The target is a DUF3010 family protein from Vibrio.

Target sequence: MNWMLNNIQKENYKGRKMKVCGIEIKGNDAVVCFLQKEGESTVIIPSVKNKISVGKTGSAYDIRAFQDEFEQLMRTHGSITAIIKERQTKGKFAGGAMSFKIESAIQLIRSIDVHTVSIHQIKKCNQAVSPTVKFQNTDLKQYQEQAYVVANYGLFGDL

Starting binder, a 91-residue minibinder: SEERKKLEKNAKYYRRKMKDLVEEIPQAISEYEATYEELEALLAAGDPADEAEIRKDIKELMILANLIGIDFEELEEAYNELKETEAKLAQ

Here is the predicted structure of the unmutated complex.
Amino acid sequence: MNWMLNNIQKENYKGRKMKVCGIEIKGNDAVVCFLQKEGESTVIIPSVKNKISVGKTGSAYDIRAFQDEFEQLMRTHGSITAIIKERQTKGKFAGGAMSFKIESAIQLIRSIDVHTVSIHQIKKCNQAVSPTVKFQNTDLKQYQEQAYVVANYGLFGDL
Amino acid sequence: SEERKKLEKNAKYYRRKMKDLVEEIPQAISEYEATYEELEALLAAGDPADEAEIRKDIKELMILANLIGIDFEELEEAYNELKETEAKLAQ
Repeated sequence: MNWMLNNIQKENYKGRKMKVCGIEIKGNDAVVCFLQKEGESTVIIPSVKNKISVGKTGSAYDIRAFQDEFEQLMRTHGSITAIIKERQTKGKFAGGAMSFKIESAIQLIRSIDVHTVSIHQIKKCNQAVSPTVKFQNTDLKQYQEQAYVVANYGLFGDL
Repeated sequence: SEERKKLEKNAKYYRRKMKDLVEEIPQAISEYEATYEELEALLAAGDPADEAEIRKDIKELMILANLIGIDFEELEEAYNELKETEAKLAQ
């Protein structure tokens, strides 16, 4: 009995991490890549959209429309875990204000688990557990590379 | 040929990768420098109450140094891959 319950709980936790959305926020865009874990391998889930943009005015309406569209994309691909590449908040290279509004809008989606992870954590994980297919050998758009490595962190890294 | 097309695609990828790393490395260095300046100020103040913050800054500097090291390793790898690919294309 206890063995069976523990195995079911373990499979449920693995199920939540089996399919993830990696996110790089750039300007007004949330660039995404969906990965699925199959054993120790990764499989790219083709996405109906490779990026979602917030309306250029950045009004409350635009931000809500972005949030609704992002949530729908997650539902479409059956992913409940989203990983955002962390950006600097201060200094010459800090992320723009809109990028943090986009981050907040994603974090507030109640139906998904959202994590932010540092560049160091992502690179360290990808050195230890590289994606099964090198990025240049994928059919992903060139601008999706960071979302791809972030998604790999989502499958194999500590959240 | 198909092999030449593959080589040209790889060369383009590694040129882009090098450009991106050269633009990204200063960002990591800037964060390291800012954290180091904070540590210097805490050490100069000499306040025993700052011990936890000092230890945190030292750990963050170690993490940032490792990140910069990884970035340079990736840059060297991309450079080596590009040179190998260009040599094959010149044949």

Every structure and every effect on binding described here comes from computation, not from an experiment.

## Trial 1: positions 31, 66 and 70

The binder takes E to H at position 31, N to H at position 66 and I to H at position 70; relative to the starting design, our first incumbent, predicted binding deteriorates sharply. In the incumbent, E31 grazes target Q88, N66 hydrogen-bonds to and packs against target H120, and I70 rests on target K123 and Q127. The variant cannot be placed reliably, and no single histidine can be blamed.

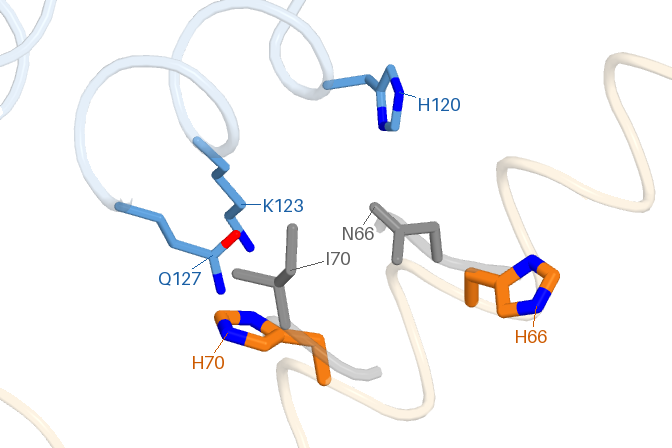
I70H and N66H beside target H120, K123 and Q127, with old side chains gray, new ones orange and target residues blue. Here and below, any dashes link polar atoms that lie close in one sampled model; the text counts only contacts that most of the models share.

## Trial 2: position 31

What E to T at position 31 does to predicted binding is weaken it. E31 only brushes target Q88, so its contacts hardly explain why the variant's placement becomes uncertain. Threonine's poor fit in helices may contribute.

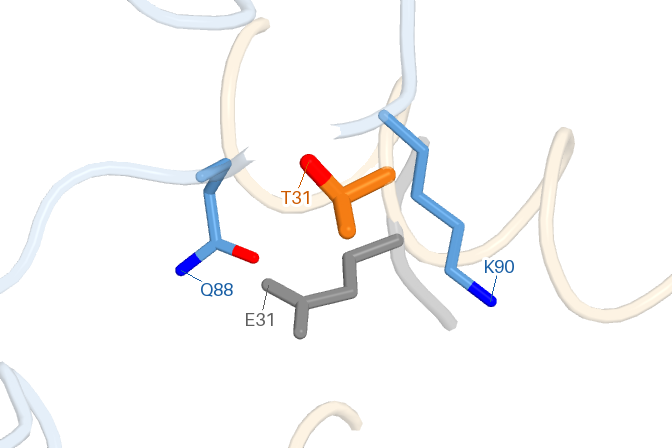
E31T near target Q88 and K90.

## Trial 3: positions 9, 13 and 74

After K to A at position 9, Y to R at position 13 and E to D at position 74, predicted affinity is much lower. Binder K9 hydrogen-bonds to the backbone of target Q136, Y13 lies against target F135, Q136 and E145, and E74 forms a salt bridge with target K123. Contacts from both helices are at stake, and no dependable complex emerges.

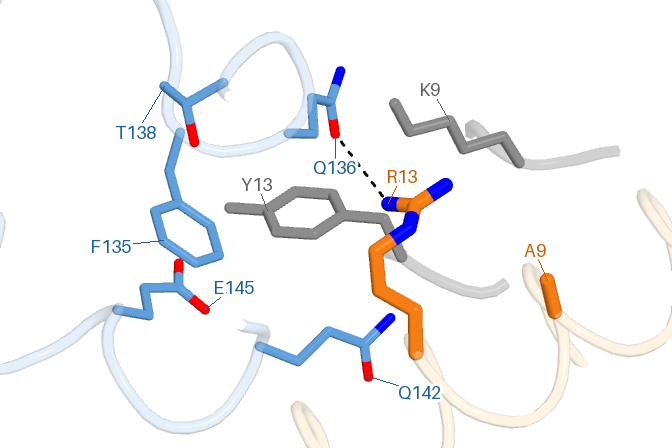
Y13R and K9A near target F135, Q136, T138, Q142 and E145.

## Trial 4: position 13

Under Y to L at position 13, modelled affinity goes down steeply. Besides packing on three target residues, the binder's tyrosine hydrogen-bonds to one of them, E145. Leucine is hydrophobic but has neither the flat ring nor the hydroxyl, which probably explains why it finds no convincing fit.

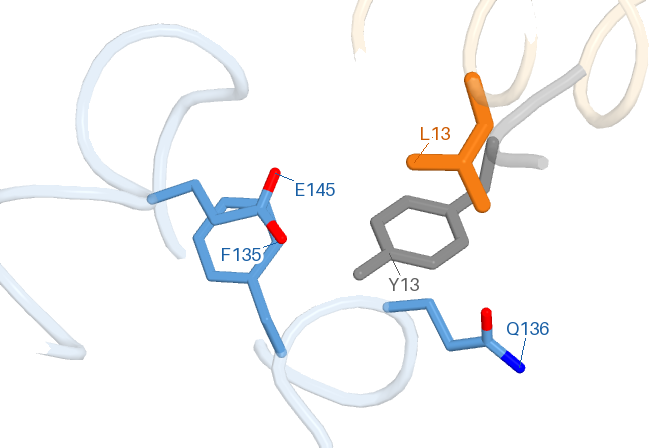
Y13L against target F135, Q136 and E145.

## Trial 5: position 17

With K to H at position 17, predicted binding persists essentially unchanged. The lysine's salt bridge to target E145 gives way to a glancing histidine contact, so this charge pair seems to contribute little. The incumbent keeps K17.

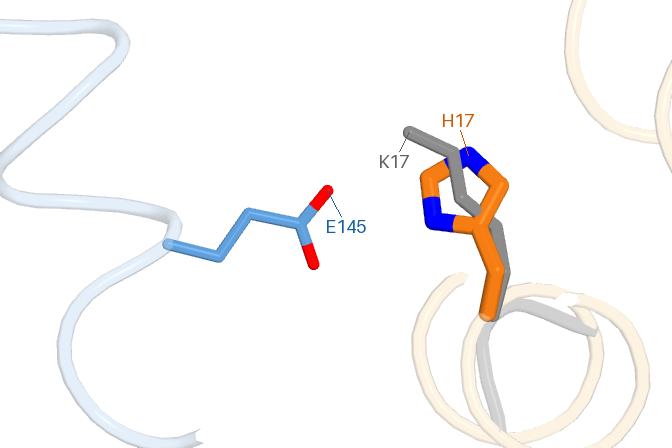
K17H beside target E145.

## Trial 6: position 30

What S to L at position 30 does to computed binding is weaken it greatly. Binder S30 sits against target F93. Leucine might seem a natural partner for that ring, but the variant has no trustworthy binding mode, suggesting that only a small side chain fits.

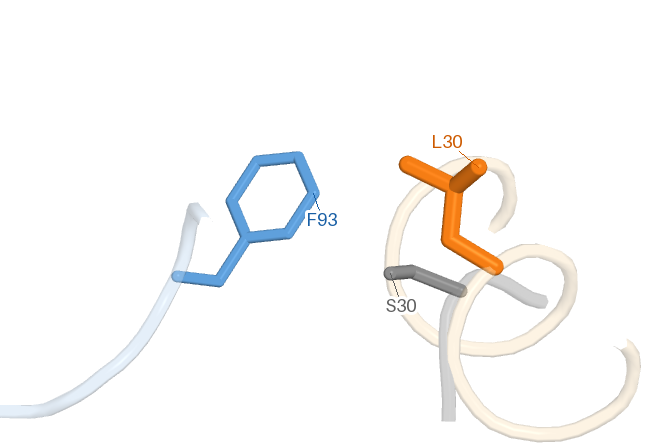
S30L beside target F93, laid onto the earlier design's pose.

## Trial 7: position 16

After R to K at position 16, expected affinity is lower. Binder R16 packs on target Q142, while the lysine version is not placed with certainty. Both are positive, so arginine's reach and broad guanidinium group probably matter.

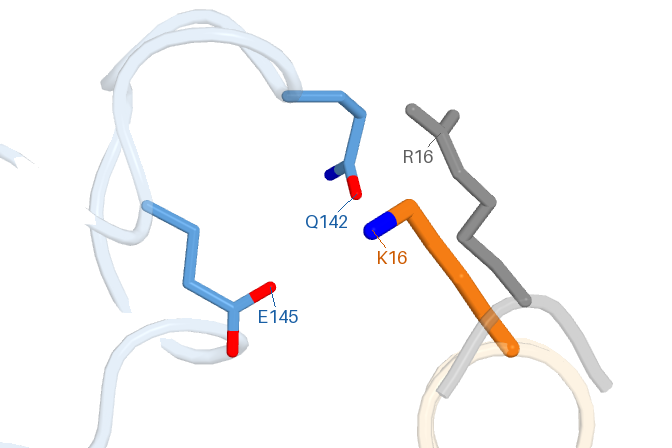
R16K near target Q142 and E145.

## Trial 8: position 71

Under D to R at position 71, predicted affinity goes down sharply. Binder D71 packs against target K123 and forms a salt bridge with it. Arginine would put bulk and positive charge beside that lysine, a plausible reason why no clear docking results.

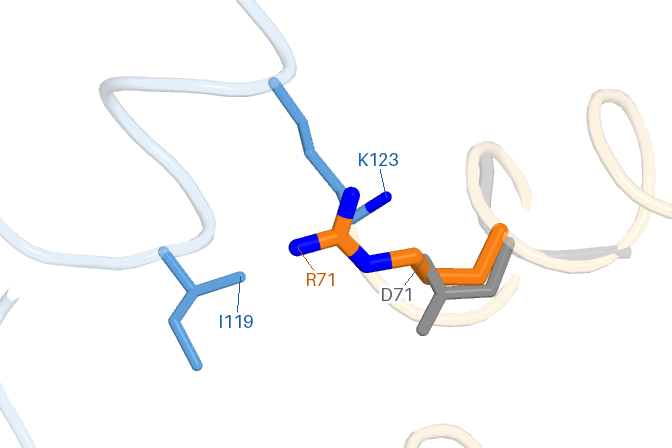
D71R near target I119 and K123, laid onto the earlier design's pose.

## Trial 9: position 70

With I to K at position 70, modelled binding deteriorates badly. Binder I70 offers a nonpolar surface to target K123 and Q127. The variant's position is unresolved, perhaps because lysine packs less snugly and brings a like charge toward K123.

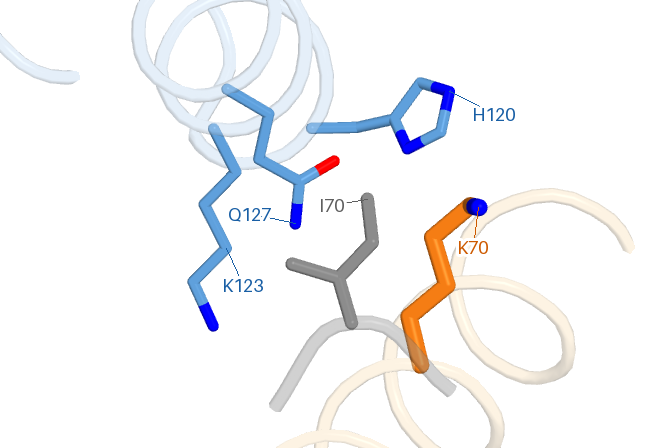
I70K near target H120, K123 and Q127.

## Trial 10: position 74

What E to D at position 74 does to predicted binding is weaken it severely, leaving no reliable complex. Aspartate keeps the charge but is one carbon shorter, so it may not reach target K123 as E74 does. It is also less favorable in a helix. This substitution alone could account for trial 3.

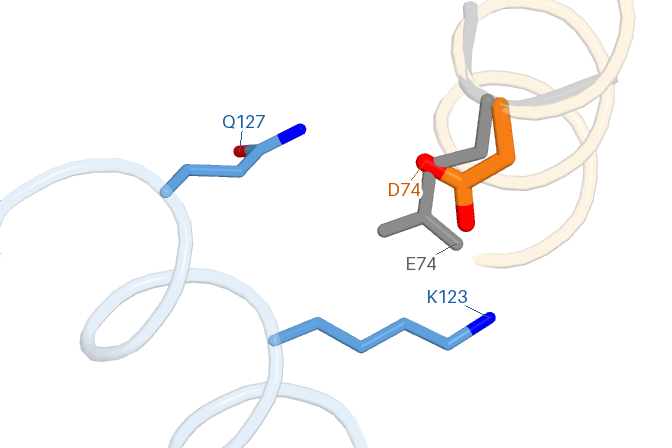
E74D near target K123 and Q127.

## Trial 11: position 71

After D to T at position 71, predicted affinity is much higher, and this variant becomes the incumbent. The aspartate's salt bridge disappears and T71 only skims target K123, while binder E74 now packs on that lysine as well as pairing with it. Perhaps a small neutral neighbor lets K123 settle against E74, which bulky, positive arginine would not allow.

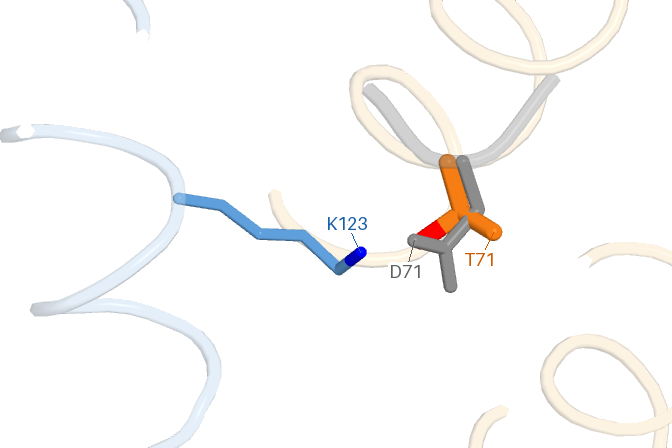
D71T beside target K123.

## Trial 12: positions 14, 31 and 74

Under Y to F at position 14, E to D at position 31 and E to V at position 74, computed affinity goes down heavily. In the incumbent, Y14 hydrogen-bonds to target Q136, E31 now hydrogen-bonds to and packs on target Q88, and E74 holds target K123. The variant removes a hydroxyl, shortens one acid and eliminates another. Its placement is doubtful, and the effects cannot be separated.

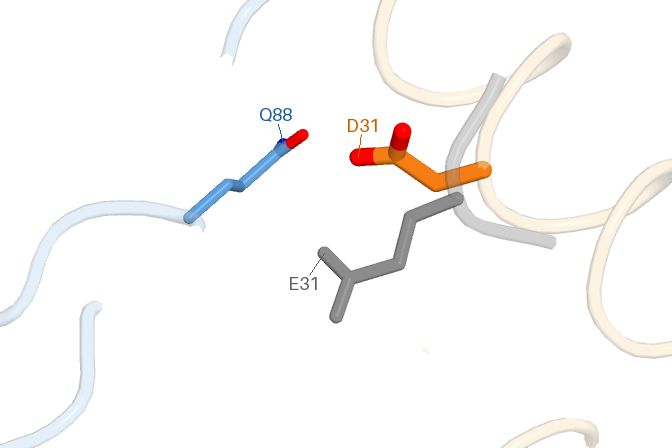
E31D beside target Q88, laid onto the earlier design's pose.

## Trial 13: position 74

With E to A at position 74, predicted binding deteriorates. Glutamate's packing and salt bridge with target K123 are gone, and alanine makes no lasting contact. Since alanine suits helices, this result and trial 10 together suggest a need for both length and negative charge.

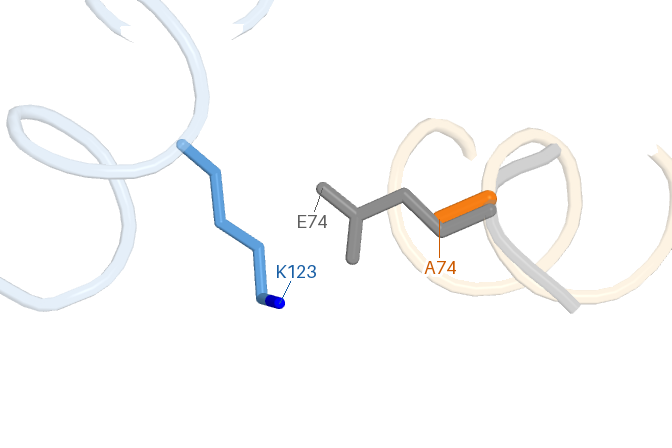
E74A beside target K123.

## Trial 14: position 63

What I to L at position 63 does to modelled binding is weaken it drastically. Binder I63 packs on target H120, but its isomer yields no credible arrangement. Branching shape may matter, though the contacts do not explain so large an effect.

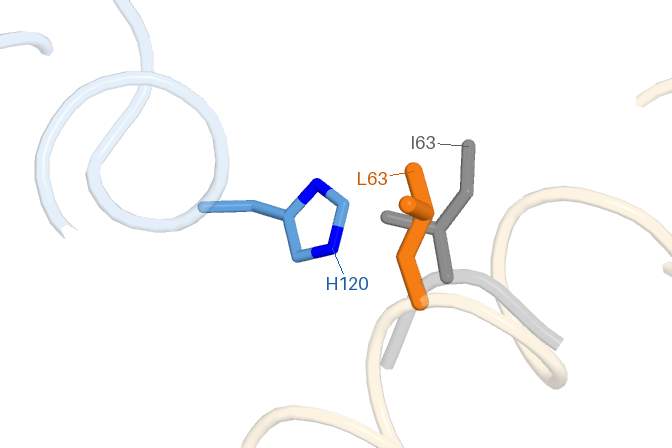
I63L beside target H120, laid onto the earlier design's pose.

## Trial 15: position 66

After N to D at position 66, expected affinity is higher, and D66 joins T71 in the incumbent. Aspartate keeps asparagine's hydrogen bond and packing with target H120 and adds a salt bridge to target K124. The gain likely comes from bringing negative charge to a lysine-rich helix with almost no change in shape.

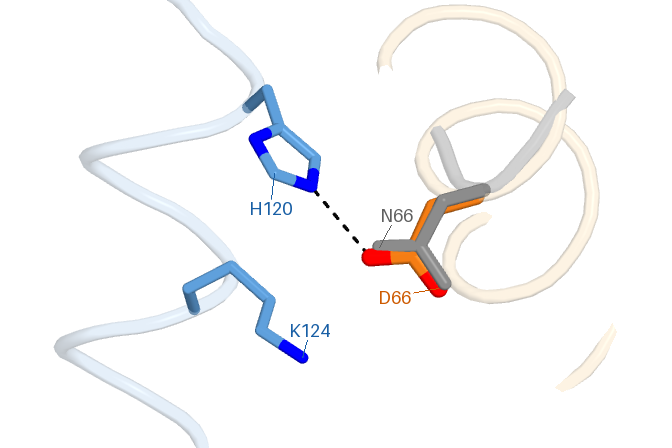
N66D near target H120 and K124.

## Trial 16: position 73

Under E to D at position 73, predicted affinity goes down. Binder E73 hydrogen-bonds to target Q127, whereas aspartate makes only marginal contact. Again the shorter acid appears to lack the reach.

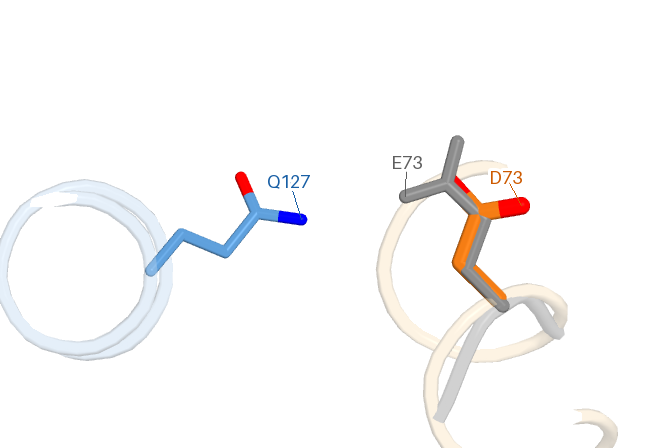
E73D beside target Q127.

## Trial 17: positions 23, 31 and 62

With E to L at position 23, E to Y at position 31 and M to P at position 62, computed binding improves, and all three enter the incumbent. Where E31 packed on target Q88, Y31 covers both Q88 and K90. Binder A34 and T35 also come to rest on K90, and N10 gains a hydrogen bond to target Q136.

Positions 23 and 62 make no persistent target contact before or after. The tyrosine ring is an appealing explanation, but it is not tested alone, and the others could act indirectly, especially a proline within the second helix.

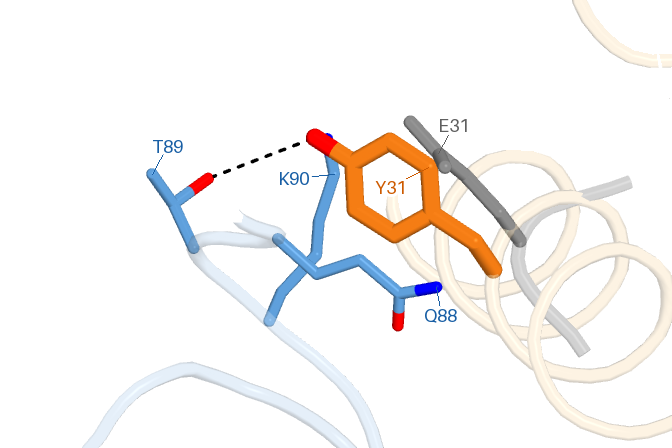
E31Y near target Q88, T89 and K90.

## Trial 18: positions 13, 60 and 73

What Y to G at position 13, E to R at position 60 and E to K at position 73 do to predicted binding is weaken it markedly. G13 retains only a faint touch on target Q136 from tyrosine's many contacts. E60 merely grazed target K90, but R60 puts a like charge near it, and K73 loses the hydrogen bond to target Q127.

Elsewhere, binder Y14, K17 and T35 lose their respective interactions with target Q136, E145 and K90, and binder D20 lies unfavorably near E145. Losing Y13 probably contributes, given trial 4, but the shares are unknown.

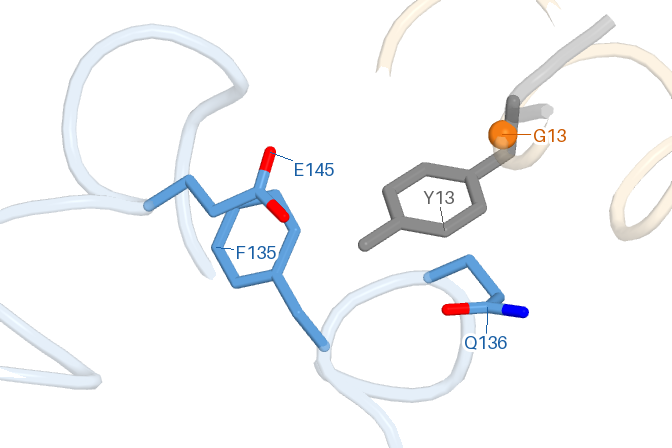
Y13G near target F135, Q136 and E145.

## What this target wants

The best design is the trial 17 variant, carrying L23, Y31, P62, D66 and T71. It is predicted to bind far better than the start, with a confidently modelled interface.

Final sequence: SEERKKLEKNAKYYRRKMKDLVLEIPQAISYYEATYEELEALLAAGDPADEAEIRKDIKELPILADLIGITFEELEEAYNELKETEAKLAQ

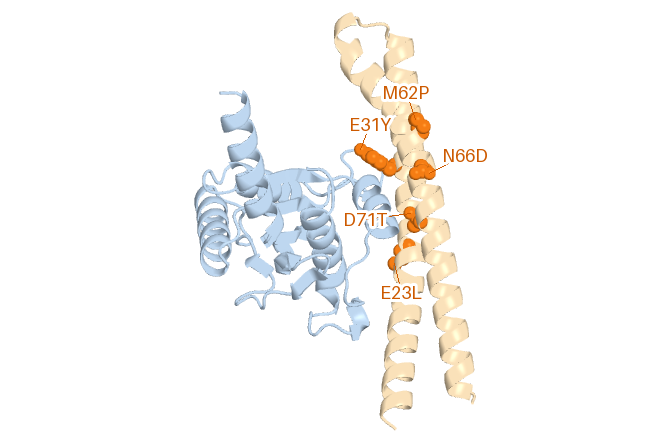
The final complex, target pale blue and binder pale orange, with side chains that differ from the start as orange spheres.

On the binder's first helix, the predictions favor tyrosine at 13 against target F135, Q136 and E145, arginine at 16 against target Q142, and a small residue at 30 against target F93. Tyrosine at 31 suits the target's Q88 and K90 loop, though its own contribution is unproven. Position 17 tolerates histidine.

On the second helix, they favor isoleucine at 63 and 70 for packing on target H120 and K123, and full-length glutamates at 73 and 74 to reach target Q127 and K123. Small, neutral threonine is preferred at 71. Aspartate is preferred at 66, beside target H120, although its salt bridge to K124 is absent from the final model.

The predictions argue against positive charge facing the target's lysines, extra bulk at 30 and shortened acids at 73 or 74. Even swaps that look conservative, such as leucine at 63 or lysine at 16, are expected to cost affinity.